# Reading a nanobody interface on a Halomonas head-tail joining protein

The target is a head-tail joining protein from Halomonas, or possibly one domain of it. Its site combines a helical stretch, carrying both acidic and hydrophobic side chains, with neighbouring strands and loops.

Target sequence: MSFSDLSDRLDEAVMEHLADTQSGTYTPATGDPVTLPVIVERDVERTVGGYQGTVVERRTELSVLLADLPDAKRGETITVGSDTWVLETPLANDGRWITWKVKPERP

Starting nanobody (VHH): EVQLVESGGGLVQAGGSLRLFCAASGFTISDYLVAWLRQAPGKRREWVALIRRNGSTKYADSVKDRFTISRDNAKNTVSLQMNSLKPEDTAIYFCARFSYGYGVLWGQGTQVTVSS

Structure prediction before any mutation:
């Protein structure tokens, strides 16, 4: 059994039991909007490194399958329910999932 | 070096208890979802329990009310308290960390054997 197979099983189990996926609408700079599953983790903390020690950053993270949204760019938006999120910084990409740091669109 | 190391496995009589530990090195364990999984001989690996970044927990039906997952941020560990053990709980137990886009990191596993 390959390493990829183990990763898929864990991801599958996590998705099955988390039930946290929401429907989002991605609005590209050009072209038509796209509806896709998204995961939004609000106000999460993550440890980031620095020369003077460990810093905890509080942020909102938005994750999608890379296959659903391979070409998203900084400044584009994804609307989930009544919230519109601006894609700010790609944080992580493992070839299956991509996670963005996002900020709310100004009121 | 980034790794997870499981410990606390062993031989225990049915009805007994055992506590497993999952120690993280090179990263902050609370930045990730951490799960325990197990694999019995000749069987597929199955999910047992998880603890999310926000501290909420979830359990497989087969272990619900018998197992408790918890996290100790000061020690950078996650643990699995296993009570009322049955021979069916015999397996290699693995911990794994997960966050979307950050891949999966697995420990090496620890053997739990429950004798009748």
């Amino acid at each position: 059994m390959s390493f990829s197979d183990l990763s898929d099983r864990l991801d599958e189990a996590v998705m099955e039991h988390l039930a946290d996926t929401q429907s989002g609408t991605y609005t590209p700079a050009t072209g038509d909007p796209v509806t896709l599953p998204v995961i939004v983790e609000r106000d999460v903390e993550r440890t980031v490194g620095g020369y003077q020690g460990t810093v905890v950053e509080r942020r909102t993270e938005l994750s999608v399958l890379l296959a659903d949204l391979p070409d998203a760019k900084r400044g584009e938006t994804i609307t989930v329910g009544s919230d519109t999120w601006v894609l700010e910084t790609p944080l992580a990409n493992d070839g299956r999932w991509i996670t963005w740091k996002v900020k709310p669109e100004r009121p | 070096e980034v790794q997870l190391v499981e410990s606390g496995g062993g031989l225990v009589q049915a009805g007994g208890s055992l506590r497993l530990f999952c120690a993280a090195s090179g990263f902050t364990i609370s930045d990730y979802l951490v799960a325990w999984l197990r694999q019995a001989p000749g069987k597929r690996r199955e999910w047992v329990a998880l603890i999310r970044r926000n501290g909420s927990t979830k359990y497989a039906d087969s272990v619900k009310d018998r197992f408790t997952i918890s996290r100790d941020n000061a020690k950078n560990t996650v643990s699995l308290q296993m009570n009322s053990l049955k021979p069916e709980d015999t397996a290699i137990y693995f911990c794994a960390r997960f966050s979307y886009g950050y891949g999966v990191l697995w420990g090496q596993g620890t053997q739990v054997t429950v004798s009748s």

Residues are numbered sequentially along each chain, without an antibody numbering scheme. All structures and binding effects here are computed rather than measured, so they may be mistaken. Every change is to the binder, and each design is compared with the current lead, initially the starting nanobody.

## 1. Y32W

Binder Y32, in CDR1, only grazes target R46. On the matter of Y32W, predicted binding is essentially unaffected. Tryptophan grazes R46 too, so the larger ring seems to find little extra to hold, although the binder's framework W47 picks up target L18. The starting design stays the lead.

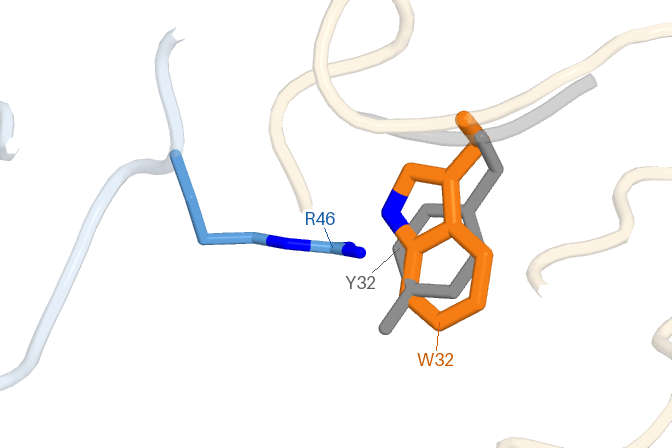
Y32W beside target R46, with the old side chain gray, the new one orange and target residues blue. In every panel, a dashed line is a polar contact in that particular model; the text goes by what most predictions agree on, which may be fewer bonds.

## 2. D31S/F98W

In CDR1, D31 packs against and hydrogen bonds to target R46 and T47. In CDR3, F98 rests on target V14.

Variant D31S/F98W is modelled as an improved binder and becomes the current lead. S31 keeps the backbone bond to R46, lies against target E45 and bonds to its backbone, while W98 reaches target L10, L18 and W97. Removing a negative charge near E45 could help, as could burying a larger ring, but the pair cannot be separated.

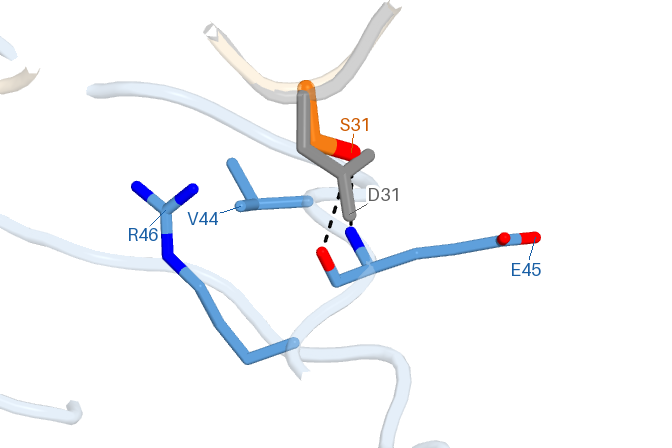
D31S near target V44, E45 and R46, with the old binder laid onto the new pose.

## 3. S99K/G101M

Both positions are in CDR3. S99 hydrogen bonds to target R46, and the G101 backbone bonds to target N93 and D94.

For S99K/G101M, predicted binding is far lower, and the pair is dropped. No reliable pose emerges, so there are no new contacts to read. Lysine might be repelled by R46, or methionine might crowd the loop where glycine approaches the target.

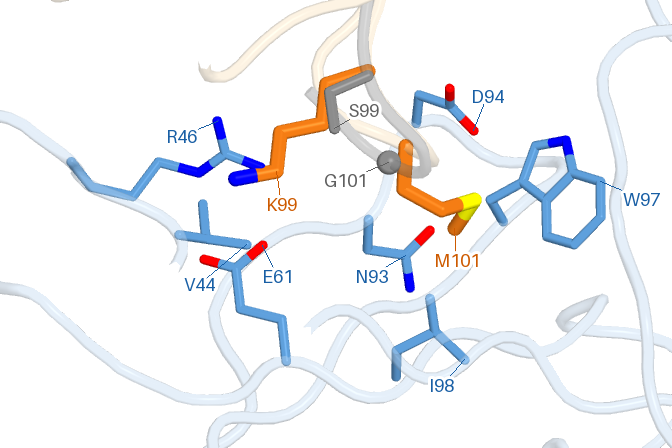
S99K/G101M laid onto the earlier design's pose, near target R46, N93 and D94.

## 4. Y100P

Y100, in CDR3, lies across target I39, E41, S63 and W97, and its backbone bonds to target T99.

Versus the current lead, Y100P is predicted to bind better, and it takes over. Proline keeps all those partners except E41. The pose shifts, bringing binder L33 and A35 onto target M15 and letting binder Y32 bond to target R46. Proline restricts the backbone, so it may hold the loop in a useful shape while still covering this largely hydrophobic patch.

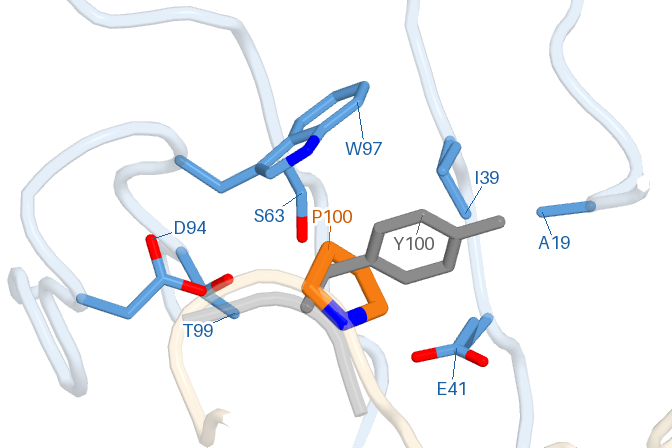
Y100P with target I39, E41, S63, W97 and T99.

## 5. Y102V

Y102, in CDR3, packs against target R46, E61, A92 and T99 and hydrogen bonds to target R59 and E61.

With Y102V, predicted binding suffers badly, so the lead stands. Valine only brushes target A92 and D94. Tyrosine offers a broad ring for packing and a hydroxyl for charged partners, and a short aliphatic side chain apparently replaces neither.

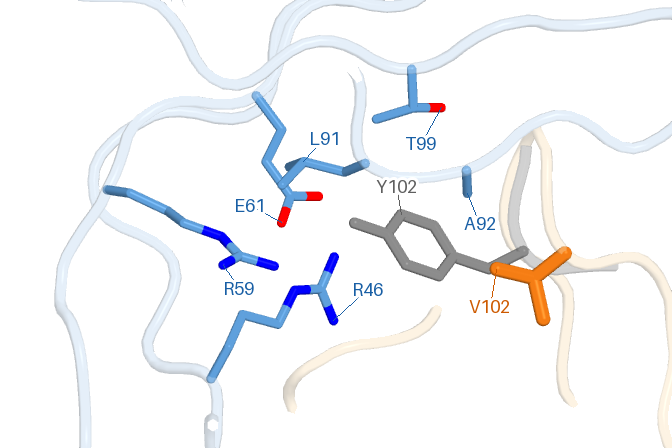
Y102V among target R46, R59, E61, A92 and T99.

## 6. G101E/Y102K

G101 makes backbone bonds with target N93 and D94, while Y102 occupies the site around target R46, R59 and E61.

Variant G101E/Y102K comes out as a severely compromised binder in the prediction and is discarded. It has no trustworthy pose. Losing the tyrosine could be enough, though glutamate near D94 and lysine near two arginines might add repulsion.

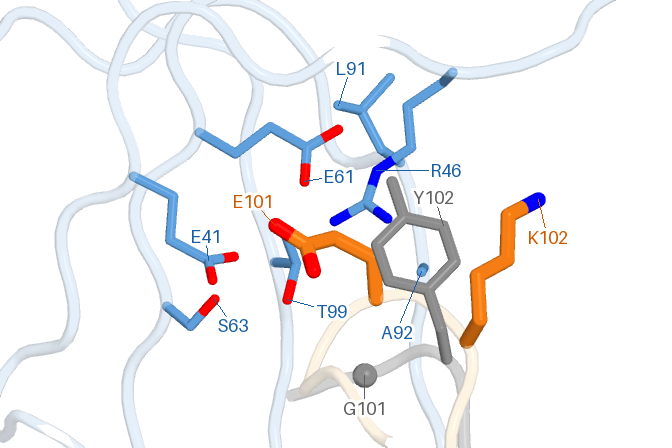
G101E/Y102K laid onto the earlier design's pose, near target R46, E61 and A92.

## 7. Y102E

This design puts a negative charge in place of the tyrosine that packs on target R46 and bonds to target R59 and E61.

For Y102E, computed binding is much lower, and the lead keeps Y102. Glutamate forms a salt bridge with R46 but loses the tyrosine's other contacts. One charge pair seems a poor trade for the ring, particularly with the acidic E61 nearby.

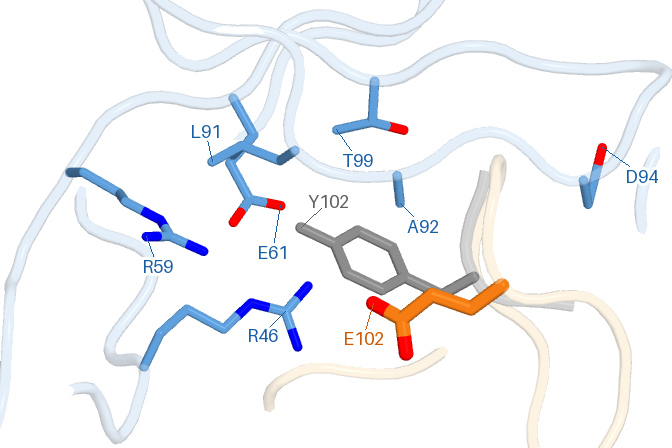
Y102E with target R46, R59, E61 and A92.

## 8. G103R

G103, in CDR3, makes only marginal contact with target E12 and D94.

Against the current lead, G103R is predicted to bind worse and is not kept. Despite those nearby acids, arginine finds no stable partner. The pose shifts, with binder L33 and A35 leaving target M15 and binder L37 leaving target D11. Glycine may matter here for its small size or its backbone freedom.

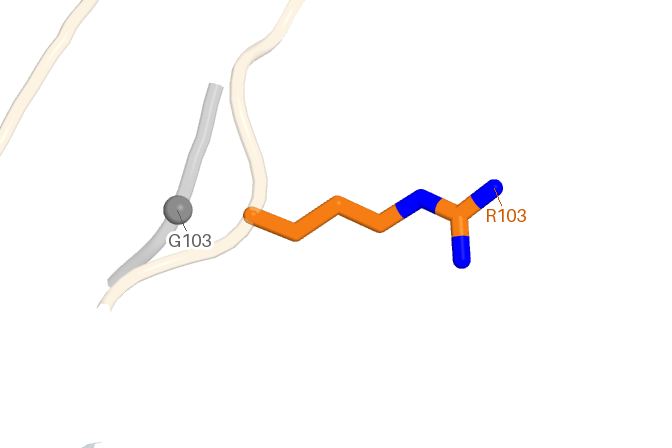
G103R with the old binder laid onto the new pose and no target residue close enough to draw.

## 9. G101F/V104L

G101 bonds through its backbone to target N93 and D94. Farther along CDR3, V104 sits against E12 and M15 of the target helix.

With G101F/V104L, modelled binding suffers heavily, leaving the lead in place. F101 packs on target L91, A92 and T99 but loses the backbone bonds, and L104 trades M15 for target D11 while gaining a backbone bond to E12. The pose moves, and binder CDR1 loses contacts with target M15, E45 and T47. The added bulk may displace the binder, though either change could be responsible.

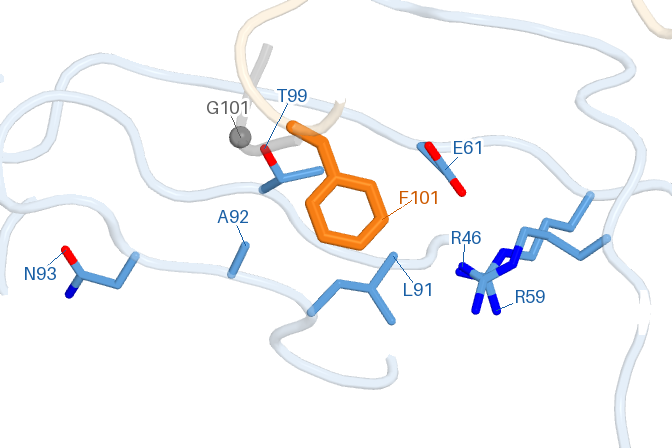
G101F near target L91, A92, N93 and T99.

## 10. S31Y/R53N

S31 hydrogen bonds to the backbone of target E45. R53, in CDR2, packs on target E41 and V44 and bonds to the backbone of target R42.

Variant S31Y/R53N is computed to be a much weaker binder and is set aside. Y31 lies on target R42 and D43 instead, N53 hardly reaches target D20 and V40, and binder T28 stops packing on E45. Tyrosine may be too large to sit where serine does, but its effect is entangled with that of R53N.

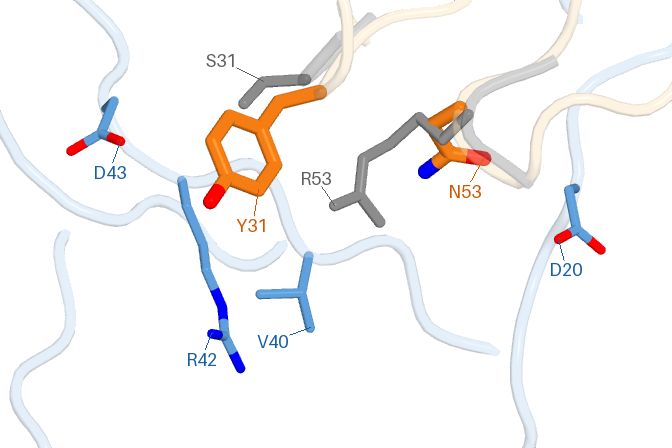
S31Y/R53N near target D20, V40, R42 and D43, with the old binder laid onto the new pose.

## 11. Y32W/R53T

In the current lead, Y32 hydrogen bonds to target R46, and R53 contacts target E41, R42 and V44.

For Y32W/R53T, predicted binding is higher, making this the current lead. W32 packs on R46, a familiar pairing of aromatic ring and arginine, and binder S31 settles against target V44 and E45. T53 scarcely touches E41, and binder G101 loses its backbone-to-backbone bonds with target N93 and D94, so those appear dispensable.

Shortening residue 53 may give CDR1 room. However, Y32W was neutral alone only in an earlier background, so neither change can claim the gain.

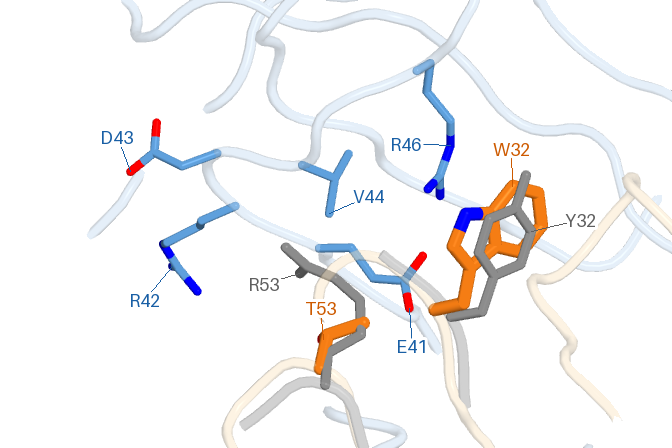
Y32W/R53T with target E41, R42, V44 and R46.

## 12. A96L/P100R

A96, at the base of CDR3, packs on target M15. P100 covers target I39, S63 and W97 and makes a backbone bond to target T99.

Versus the current lead, A96L/P100R is expected to bind far worse and is dropped. R100 keeps proline's partners, but L96 touches target L10 instead of M15. The pose shifts, and the binder's framework R45 loses its salt bridge to target D8. Crowding at the helix or loss of proline's rigidity could explain the result.

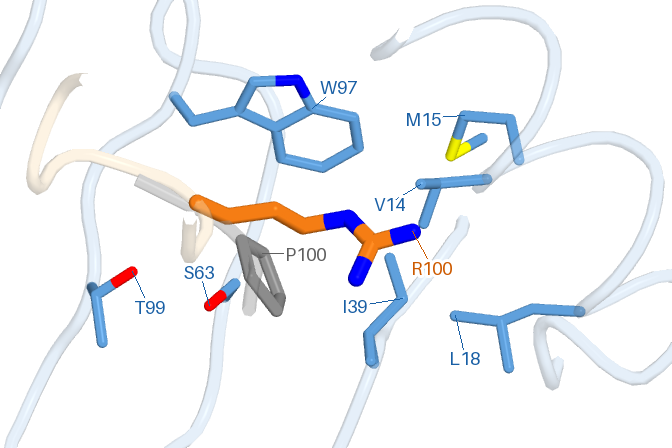
P100R with target I39, S63, W97 and T99.

## 13. W98F/Y102E

W98 now hydrogen bonds to target E12 and packs along target E12, M15, E16 and A19. Y102 engages target R46, R59, E61 and A92.

On the matter of W98F/Y102E, predicted binding suffers greatly, and neither change is kept. In a shifted pose, F98 lies on target D11 and V14, while E102 only skims target A92 and D94. Phenylalanine lacks tryptophan's hydrogen bond donor, but Y102E was already very costly alone, so this says little about position 98.

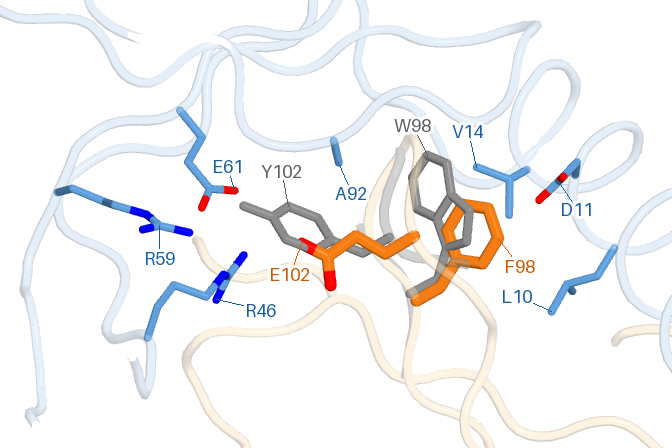
W98F/Y102E with target D11, V14, R46, R59, E61 and A92.

## 14. F27L/S31A

In CDR1, F27 only grazes target T47. S31 packs on target V44 and E45 and hydrogen bonds to the E45 backbone and to target R46.

Variant F27L/S31A is modelled as about equivalent to the current lead, which stays. L27 remains peripheral, and A31 retains the packing and its backbone bond to R46 while losing the bond to E45. Small size seems more important than the hydroxyl at position 31.

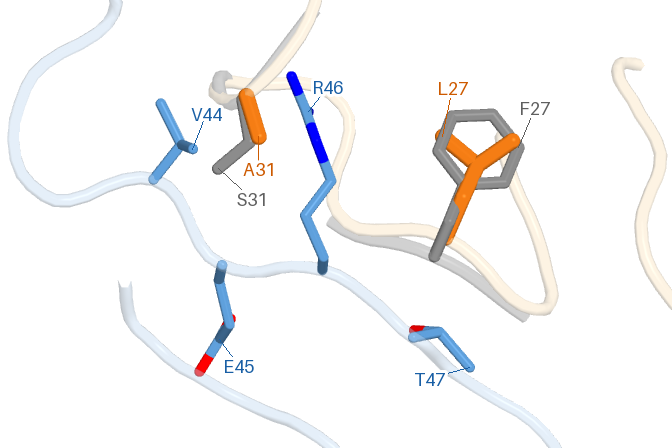
F27L/S31A alongside target V44, E45, R46 and T47.

## 15. L50Y/G103E

L50, in CDR2, packs on target L18, while G103 lies at the fringe of target E12 and D94.

For L50Y/G103E, predicted binding is lower, so the lead is unchanged. Y50 contacts target H17 instead of L18, and E103 has no lasting partner. The pose shifts, pulling binder L33 and L37 off the helix much as G103R did. That echo suggests losing glycine matters, although giving up the leucine pairing may contribute.

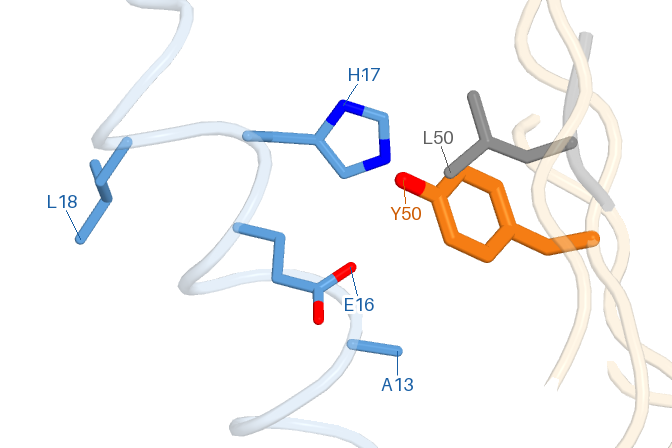
L50Y near target A13, E16, H17 and L18.

## 16. T53H

T53, in CDR2, has only a faint contact with target E41.

Versus the current lead, T53H is predicted to bind about equally well, and threonine stays. Histidine packs on target E41 and V44, as arginine once did. Since the extra contact brings no clear gain, this patch probably contributes little.

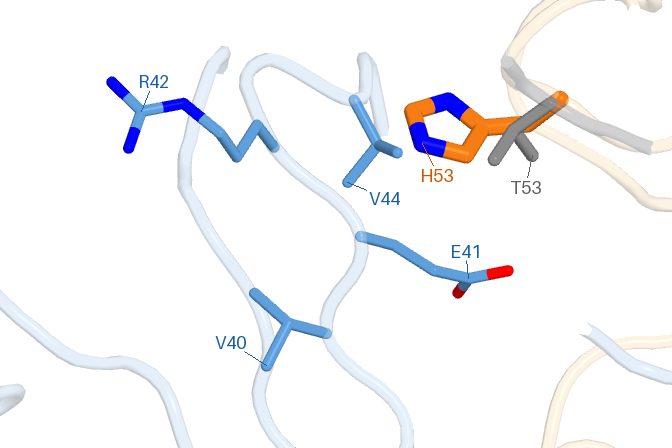
T53H with target V40, E41, R42 and V44.

## 17. T53G/Y102A

T53 just reaches target E41, whereas Y102 packs on target R46, E61 and A92 and bonds to target R59 and E61.

With T53G/Y102A, computed binding suffers sharply, and the pair is dropped. Neither new residue holds a steady contact, and binder S31 lets go of target E45 and R46. Given the earlier single changes at 102, the missing tyrosine is the likelier cause.

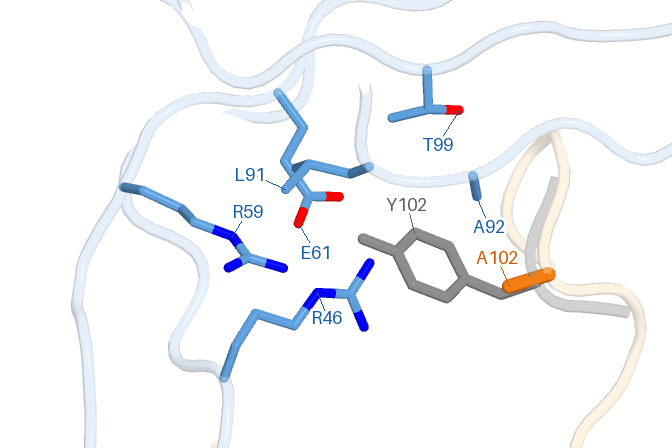
Y102A among target R46, R59, E61 and A92.

## 18. V104H

V104 rests against E12 and M15 on the target helix.

Variant V104H behaves as a weaker binder in the model and is not carried forward. Histidine makes no stable contact, and the binder's framework loses both L37 packing on target D11 and the R45 salt bridge to target D8. A compact hydrophobic side chain probably fits beside methionine better than a polar ring does.

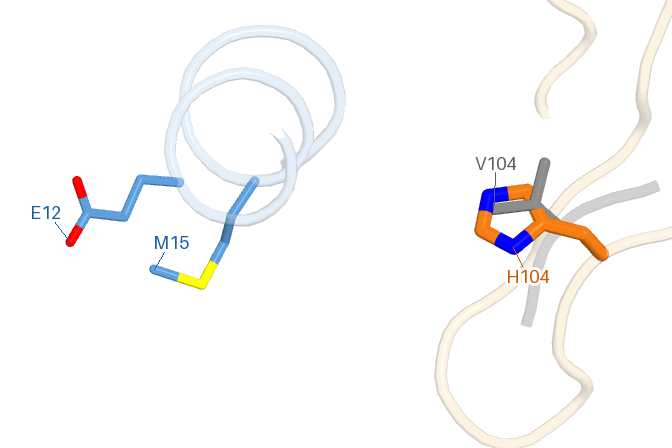
V104H beside target E12 and M15.

## 19. Y102I/V104N

Y102 binds the strand surface at target R46, R59, E61 and A92, and V104 touches the helix at target E12 and M15.

For Y102I/V104N, predicted binding is far lower, and the lead holds. I102 only brushes R46 and A92, and N104 hardly meets E12. Binder L33, A35 and A96 all lose M15. Both parts of the interface seem to loosen, though the changes' separate shares are unknown.

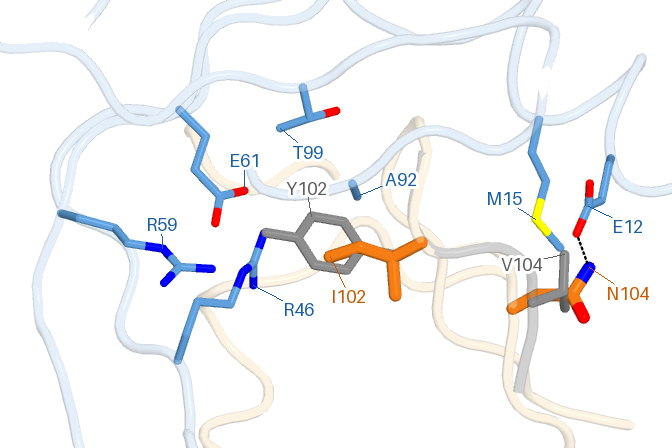
Y102I/V104N with target E12, M15, R46, R59, E61 and A92.

## What this target wants from a binder

The best design overall is design 11, which carries D31S/Y32W/R53T/F98W/Y100P. It is predicted to bind far better than the starting nanobody, with a confidently modelled interface.

Final sequence: EVQLVESGGGLVQAGGSLRLFCAASGFTISSWLVAWLRQAPGKRREWVALIRTNGSTKYADSVKDRFTISRDNAKNTVSLQMNSLKPEDTAIYFCARWSPGYGVLWGQGTQVTVSS

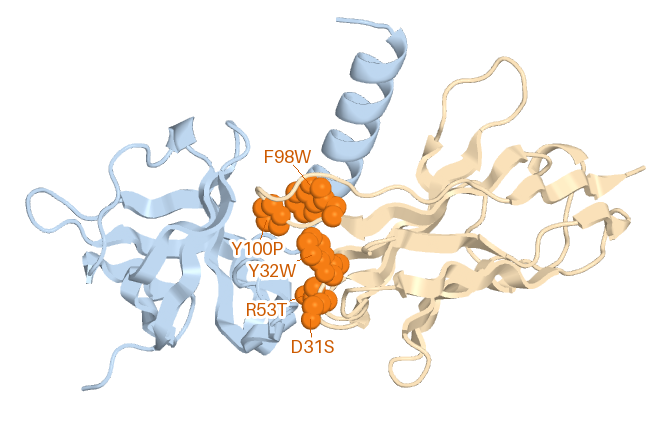
The final complex, with the target pale blue, the binder pale orange and side chains that differ from the start as orange spheres.

On the target's strands, the predictions most clearly favor tyrosine at binder position 102, where it packs and hydrogen bonds among target R46, R59 and E61. Every design replacing it fares far worse, although no other aromatic was tried. They also favor proline at 100 over target I39 and W97. In CDR1, a small residue at 31 fits against target V44 and E45, with an aromatic at 32 on target R46.

On the helix, the predictions favor hydrophobic cover for target M15, supplied by binder L33, A35, A96, W98 and V104. Binder W47 and L50 cover target L18, and binder R45 pairs with target D8 and D11. Of these binder positions, only 104 was changed alone, and valine is preferred there to histidine.

The predictions favor keeping CDR3 compact, with S99, G101 and G103, though the evidence at 99 and 101 comes only from paired changes. Position 53 accepts threonine or histidine, and 27 appears to tolerate leucine. Avoid adding charge just because an opposite charge is nearby, and be wary of bulk that moves the binder off target M15.